Interviewer: We have a nanobody against a PTS sugar transporter subunit IIB from Lachnospiraceae.

The target sequence is: MIRLLRVDDSFLYGKKALLWINATRAKVIVLIDNGLRFDYFAQSLLTMACPPQAELVFLDVEEARAAAGQYRNSREPVLMVAGSFSQLLGLSPSLEGVVRVNVGSVRESSSDELQALKKLREQDMEFEICDLPEDVPVRLE

The starting nanobody is: EVQLVESGGGLVQTGDSLRLSCAASGSTSSILVSAWFRQAPGKQRELVARVDREGSTNYADFAKVRFTISRDTAKQTVYLQMSSLRPEDTAVYYCAVLAGRRTYWGQGTQVTVSS

Here is the predicted structure of the unmutated complex.
Amino acid sequence: MIRLLRVDDSFLYGKKALLWINATRAKVIVLIDNGLRFDYFAQSLLTMACPPQAELVFLDVEEARAAAGQYRNSREPVLMVAGSFSQLLGLSPSLEGVVRVNVGSVRESSSDELQALKKLREQDMEFEICDLPEDVPVRLE
Amino acid sequence: EVQLVESGGGLVQTGDSLRLSCAASGSTSSILVSAWFRQAPGKQRELVARVDREGSTNYADFAKVRFTISRDTAKQTVYLQMSSLRPEDTAVYYCAVLAGRRTYWGQGTQVTVSS
């Protein structure tokens, strides 16, 4: 099952990942980014910082779309993190039934990202800003 | 965009210490992880050490005892302190950062350890 669906341009690693793993009991963190998927040096930097109780999986948008049903239906808890709203939008056809999106760090405010956010809201997705599990969520209206 | 400039390499003797520096400029606020890699002649580039934005560090097995990575955020500079250098540490040392969603590289600095 997908215990957290998140957009974060800093992805999820290190101390922050540990806090979310503990809060969700996740065993897998799926990082979804078309650039990161083929940047093996960046992957090594993130993997070295991953808490040992969880596995880091790197997918591009197409791979994530193809695998989303499997993660959604799995008994093992999964955290899914897309690097941008545009990449989440590309994934969204496979996210049937997932309506709540957690927003971490998003520094890009390009017109493409704003348009992607608008299209995601038109699909009845709800967004909340909550960087750490203990933070008070702020609805993104 | 981030630009990286390494310095501090050179010719040293076995057992010597050396500190490498990597100065970052440009969009440095987007840097998530800074790292040192090395590449010996005829070998693949390998990770030496990394430090993240919160100061957490990790090291390759060969570096855990003899090398220390550190960061000076005021100067936007990352250091690699190398001690007890051995001939097998001879390599070009590269600074790298993960910033935004991309990896940026310096040009490298040569470290040569003579016996």

How does it sit?

Designer: I number each chain sequentially, without an antibody scheme. The nanobody's framework residues Phe37, Arg45, Leu47 and Trp105 cover a hydrophobic helical patch formed by the target's Phe41, Leu45 and Met48. In CDR1, Leu32 and Val33 meet the target's Tyr13, while Arg101 in CDR3 forms salt bridges with its Asp33 and Glu108. These structures and all the effects on binding are a model's predictions, presumably sensible but not measured.

Interviewer: What happens with Ser29 to Phe and Asp52 to Met in the nanobody?

Designer: Predicted binding is greatly reduced. Ser29 in CDR1 only grazes the target's Arg107, and Asp52 in CDR2 its Tyr13. The mutant has no reliable placement. Larger, greasy side chains may suit these sites poorly, but I can't separate the mutations.

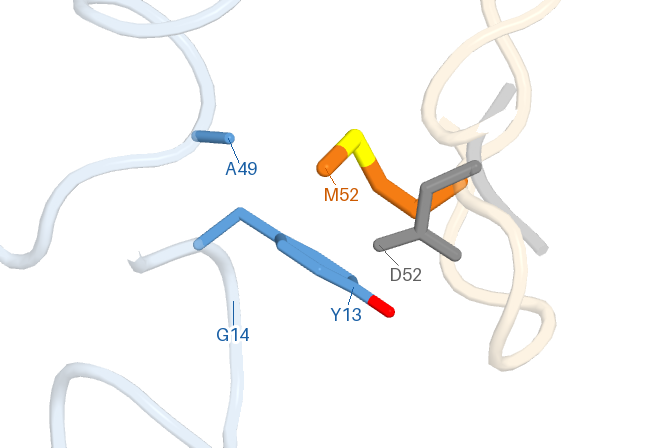
Asp52 to Met near Tyr13, Gly14 and Ala49, with the old side chain gray, the new one orange and target residues blue. The close-ups each come from a single predicted structure, whose polar contacts are dashed; the discussion ignores those that don't recur across predictions.

Interviewer: And Glu54 to Gln, in CDR2?

Designer: That is predicted to impair binding. Glu54 has only marginal contact with the target's Lys15, and with glutamine the model can't settle on a binding mode. The side chains are similar in size, so losing a negative charge near lysine is a plausible cause.

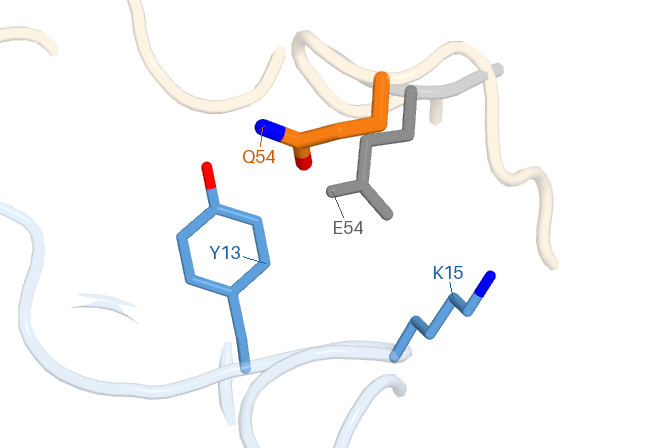
Glu54 to Gln, with the target's Tyr13 and Lys15.

Interviewer: The next step pairs Tyr59 to Ser with Arg101 to Lys.

Designer: This is expected to be a weaker binder, and its position is uncertain. Tyr59 hardly reaches the target's Met48, whereas Arg101 lies against its Phe11 and pairs with Asp33 and Glu108. Lysine keeps the charge but lacks arginine's broad hydrogen-bonding group. That could matter, though Ser59 may contribute too.

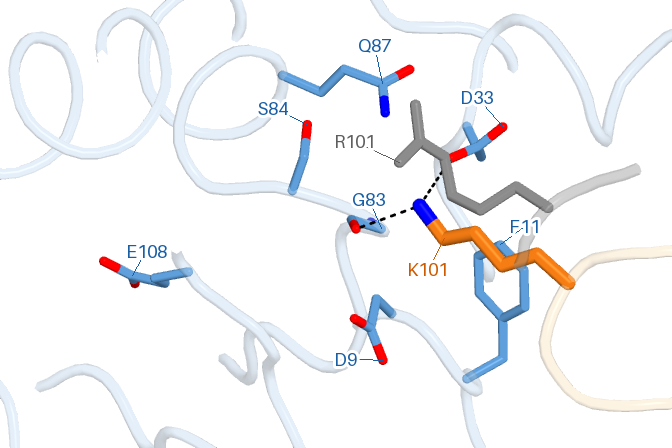
Arg101 to Lys among target residues including Phe11, Asp33 and Glu108.

Interviewer: What about Val33 to Leu with Asp52 to Met?

Designer: The pair is predicted to be strongly deleterious. Val33 nestles against the target's Tyr13 and Leu45, and Asp52 skims that same tyrosine. The mutant yields no trustworthy complex. Added bulk around Tyr13 might be the trouble, from either mutation or both.

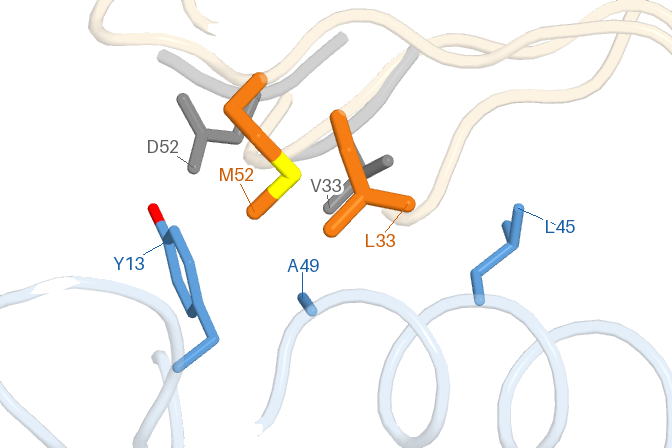
Val33 to Leu and Asp52 to Met, with the target's Tyr13, Leu45 and Ala49.

Interviewer: How does Ser56 to Asp fare?

Designer: Predicted binding is improved. Ser56 in CDR2 has no consistent partner, while aspartate rests against the target's Lys15 and forms a salt bridge with it. As at position 54, negative charge seems to suit this area. The mutant becomes the parent sequence, on which we build and against which we compare.

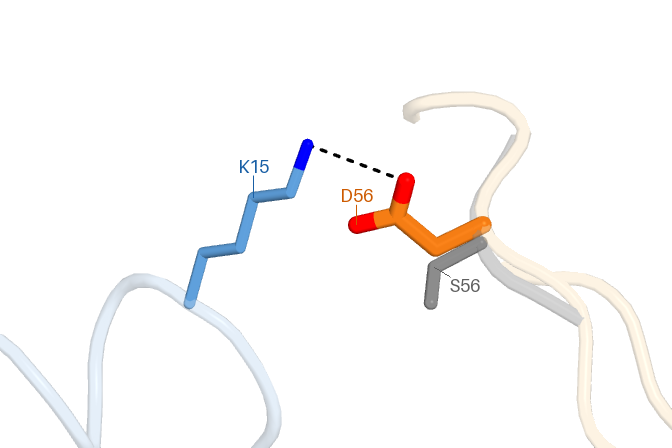
Ser56 to Asp beside the target's Lys15.

Interviewer: Then Leu32 to Ser, back in CDR1?

Designer: It is much more likely to bind, by the model, and joins Asp56 in the parent sequence. In the preceding design, Leu32 touches the target's Ser10. Ser32 instead shows a backbone hydrogen bond to Tyr13, and the nanobody's Leu47 gains contact with the target's Ser44. Leucine made such a bond in the starting design, so serine isn't required for it. Perhaps the smaller side chain lets the loop settle more comfortably.

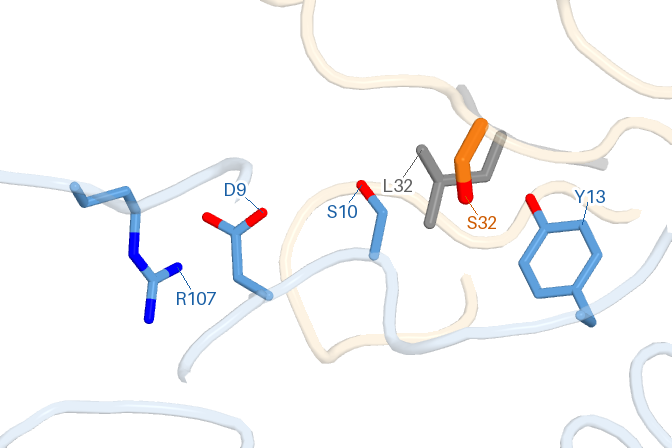
Leu32 to Ser, with the target's Asp9, Ser10, Tyr13 and Arg107.

Interviewer: Suppose we combine Val33 to Leu with Asp56 to Gln.

Designer: We get a design expected to be a far weaker binder, with no dependable docking. Glutamine can't keep Asp56's salt bridge to the target's Lys15, and leucine alters the shape facing its Tyr13 and Leu45. Either could be costly.

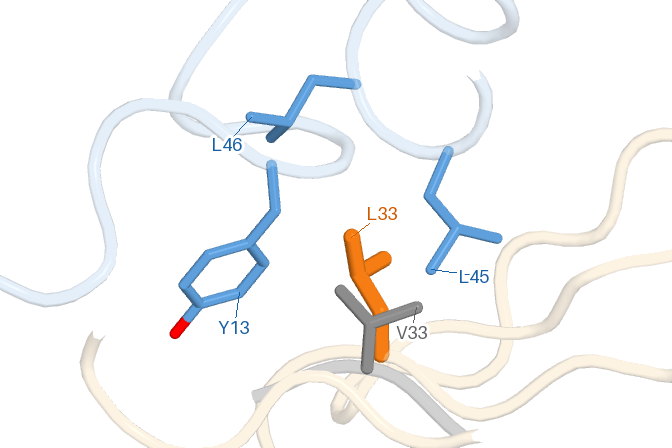
Val33 to Leu near the target's Tyr13, Leu45 and Leu46.

Interviewer: What do Ser32 to Gly and Asn58 to Leu do?

Designer: Together they are predicted to impair binding severely. In the parent sequence, Ser32's backbone bonds to the target's Tyr13 and Asn58 leans on its Met48. Glycine might loosen CDR1, or leucine might fit poorly despite its hydrophobic neighbor. With the mutant's placement unresolved, I can't tell.

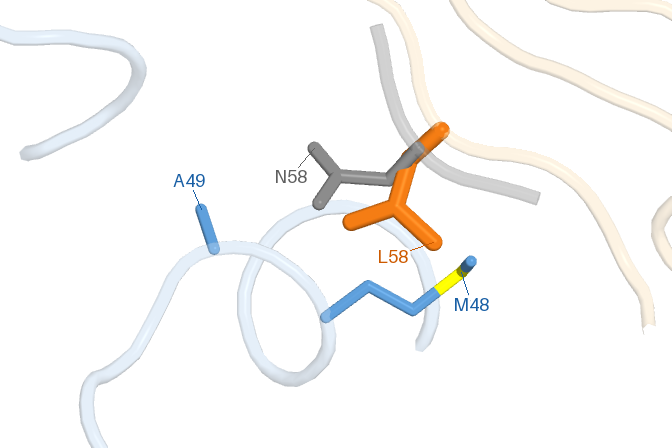
Asn58 to Leu beside the target's Met48 and Ala49.

Interviewer: And Val33 to Pro by itself?

Designer: Predicted binding is sharply reduced, and no convincing arrangement emerges. Proline is close to valine in size, but restricts the backbone and removes its amide hydrogen. I infer that meeting the target's Tyr13 and Leu45 depends on local shape as well as hydrophobicity.

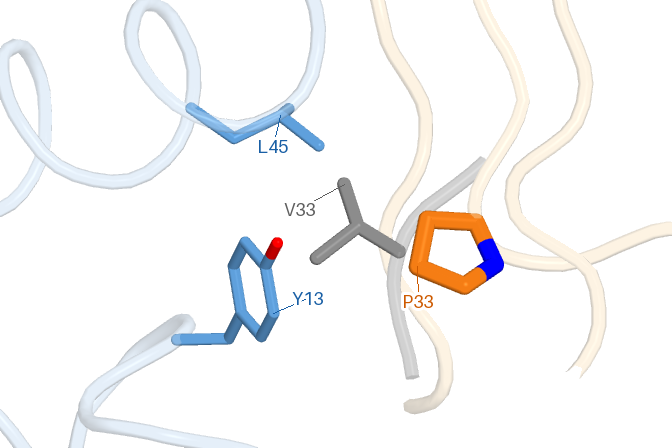
Val33 to Pro, with the target's Tyr13 and Leu45.

Interviewer: How about Val33 to Trp plus Asn58 to Tyr?

Designer: By the model, that design is far less likely to bind. Large rings replace the compact residues touching the target's Tyr13, Leu45 and Met48. Crowding is a reasonable guess, but there is no firm structure to show it or to single out a mutation.

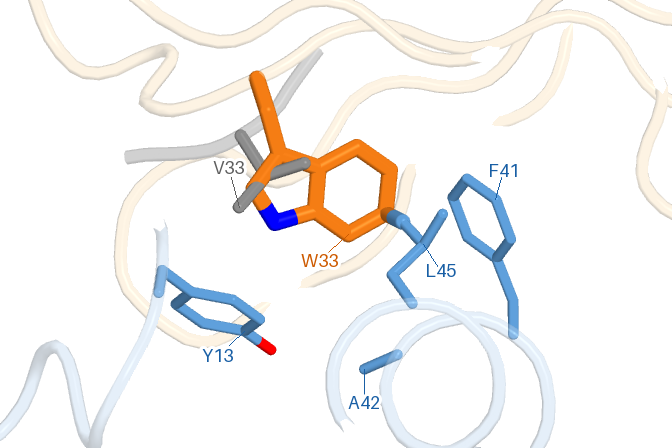
Val33 to Trp amid the target's Tyr13, Phe41, Ala42 and Leu45.

Interviewer: What does Asp52 to Ser give?

Designer: It is predicted to be highly deleterious. Ser52 engages the target's Tyr13 more than aspartate does, and Ser32 also settles against it. However, the nanobody's Leu47 loses the target's Ser44, and Asp56 trades its salt bridge with Lys15 for a hydrogen bond to that residue's backbone. Asp52 may help position CDR2 or supply useful charge, which would also fit the methionine results.

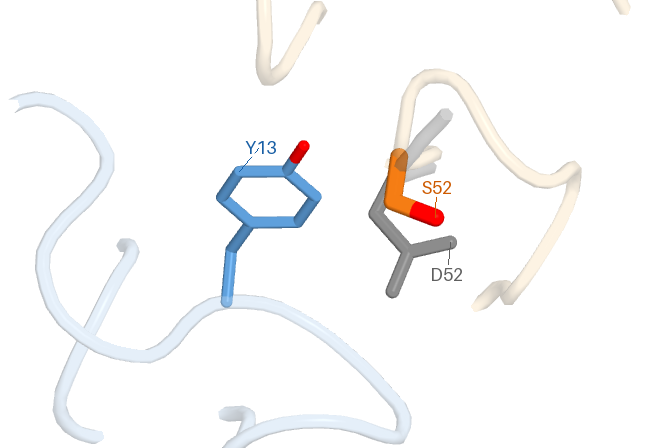
Asp52 to Ser next to the target's Tyr13.

Interviewer: Next come Tyr59 to Glu and Leu98 to Trp.

Designer: Predicted binding is substantially reduced. Position 59 stays at the fringe of the target's Met48. In CDR3, Leu98 touches the target's Leu46, whereas tryptophan reaches Phe11, Leu36 and Ala42. Meanwhile the nanobody's Arg101 loses Phe11, Ala35 loses Leu45, and Arg50 loses its hydrogen bond to Leu45's backbone. The ring may displace its neighbors, though Glu59 could share the blame.

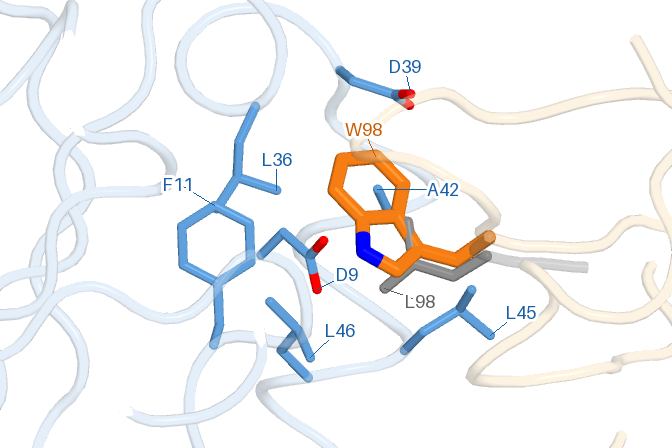
Leu98 to Trp among target residues including Phe11, Leu36, Ala42 and Leu46.

Interviewer: And Arg50 to Glu with Leu98 to Gly?

Designer: This combination is predicted to be beneficial, and both mutations enter the parent sequence. Glu50 in CDR2 keeps arginine's contacts with the target's Leu45 and Met48, without the hydrogen bond. Gly98 gives up Leu46 and just brushes Tyr13. The nanobody's Asp52 now meets the target's Gly14 and hydrogen-bonds to the backbone of Lys15, while Ser32 loses its bond to Tyr13, and Val33 and Ala35 lose Leu45. The nanobody may be reseating toward that loop, but neither mutation can be credited alone.

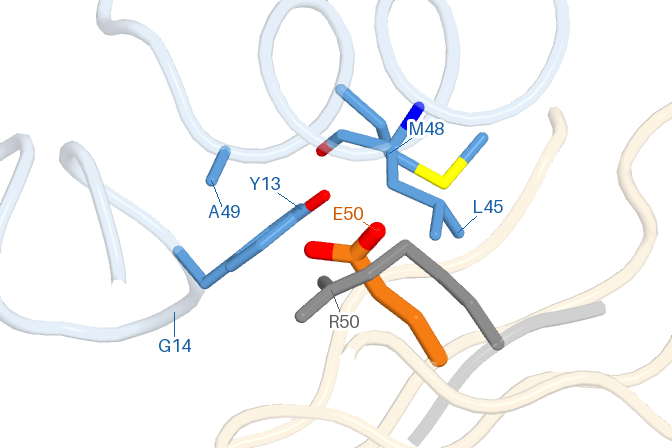
Arg50 to Glu, with the target's Tyr13, Gly14, Leu45, Met48 and Ala49.

Interviewer: What does Val33 to Leu do alone in this parent sequence?

Designer: It is predicted to impair binding markedly. Valine here touches the target's Tyr13, and leucine keeps that while also reaching Leu45. The contacts don't explain the loss. Given proline and tryptophan too, I suspect valine's short, branched shape suits the site.

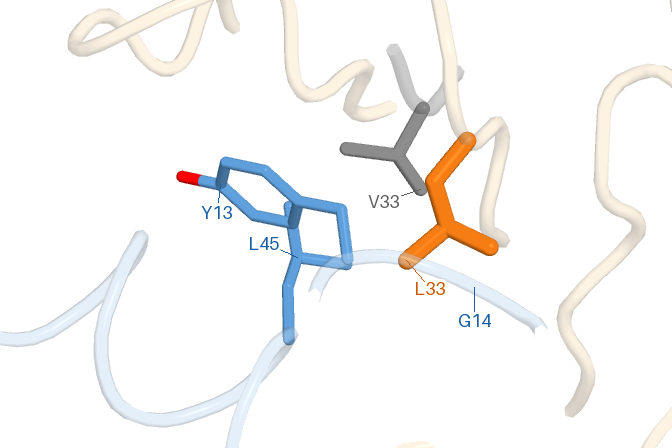
Val33 to Leu beside the target's Tyr13, Gly14 and Leu45.

Interviewer: How about Gly100 to Phe, in CDR3?

Designer: The mutant is expected to be a weaker binder. Gly100 makes only glancing contact with the target's Asp9, while phenylalanine lies against Arg107 and Glu108. The ring may be unwelcome among these charges, or the loop may need glycine's flexibility.

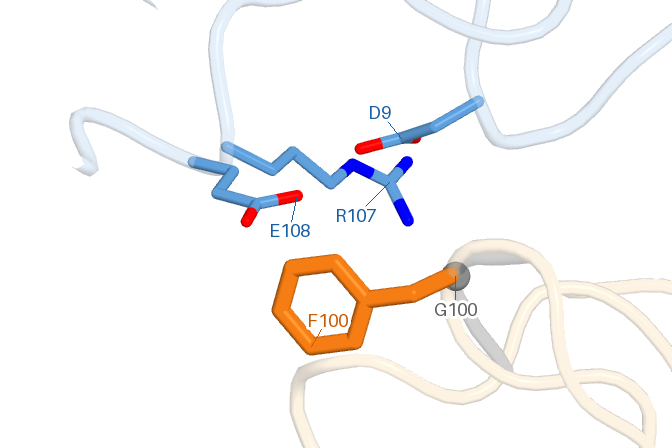
Gly100 to Phe near the target's Asp9, Arg107 and Glu108.

Interviewer: And Arg53 to Lys?

Designer: Predicted binding is essentially unchanged, so the parent sequence keeps arginine. Either residue puts a positive charge from CDR2 near the target's Arg107, so any repulsion presumably persists.

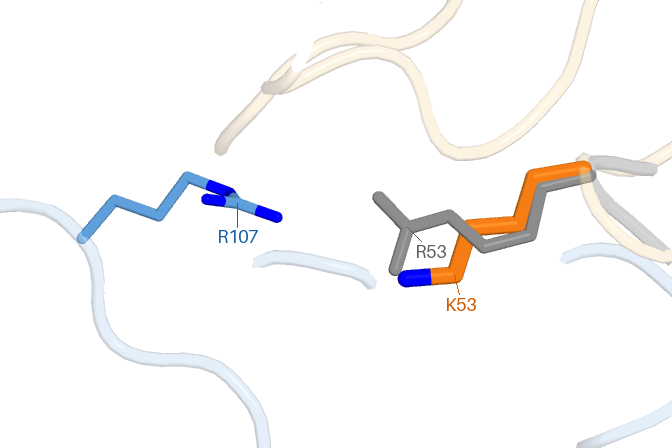
Arg53 to Lys, with the target's Arg107.

Interviewer: Which design comes out best overall?

Designer: The one carrying Leu32 to Ser, Arg50 to Glu, Ser56 to Asp and Leu98 to Gly. Its predicted binding is greatly improved over the start, and the model is confident of its interface.

Its sequence is: EVQLVESGGGLVQTGDSLRLSCAASGSTSSISVSAWFRQAPGKQRELVAEVDREGDTNYADFAKVRFTISRDTAKQTVYLQMSSLRPEDTAVYYCAVGAGRRTYWGQGTQVTVSS

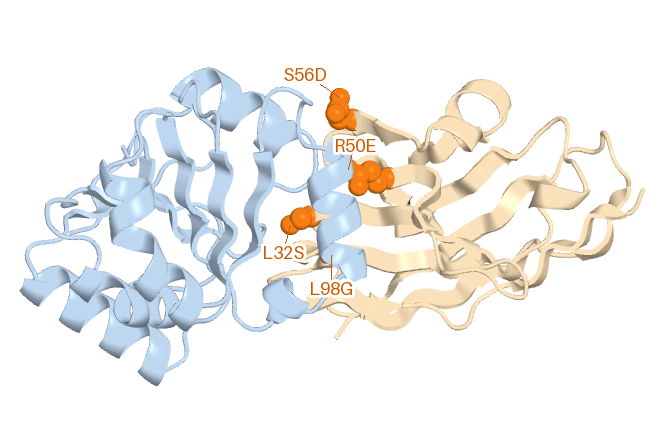
The whole final complex, with the target pale blue, the nanobody pale orange and side chains that differ from the start as orange spheres.

Interviewer: So what does this target want from a binder?

Designer: The predictions favor covering its Phe41, Leu45 and Met48 with the nanobody's Phe37, Leu47 and Trp105, helped by Arg45, Glu50 and Asn58, although those framework positions are never varied. Against the target's Tyr13, they favor a small serine at 32 and valine at 33. Around its Gly14 and Lys15, they favor acidic side chains at 52, 54 and 56, even though Asp56 ends with a simple contact rather than a salt bridge. In CDR3, Arg101 pairs with the target's Asp33 and Glu108, and Thr103 hydrogen-bonds to Asp39. Glu50 and Gly98 are supported only together.

The predictions argue against replacing Val33, neutralizing the acidic residues facing the Lys15 loop, or putting a large ring at 100 and possibly 98. On this surface, extra contact from a bigger side chain often comes with weaker predicted binding.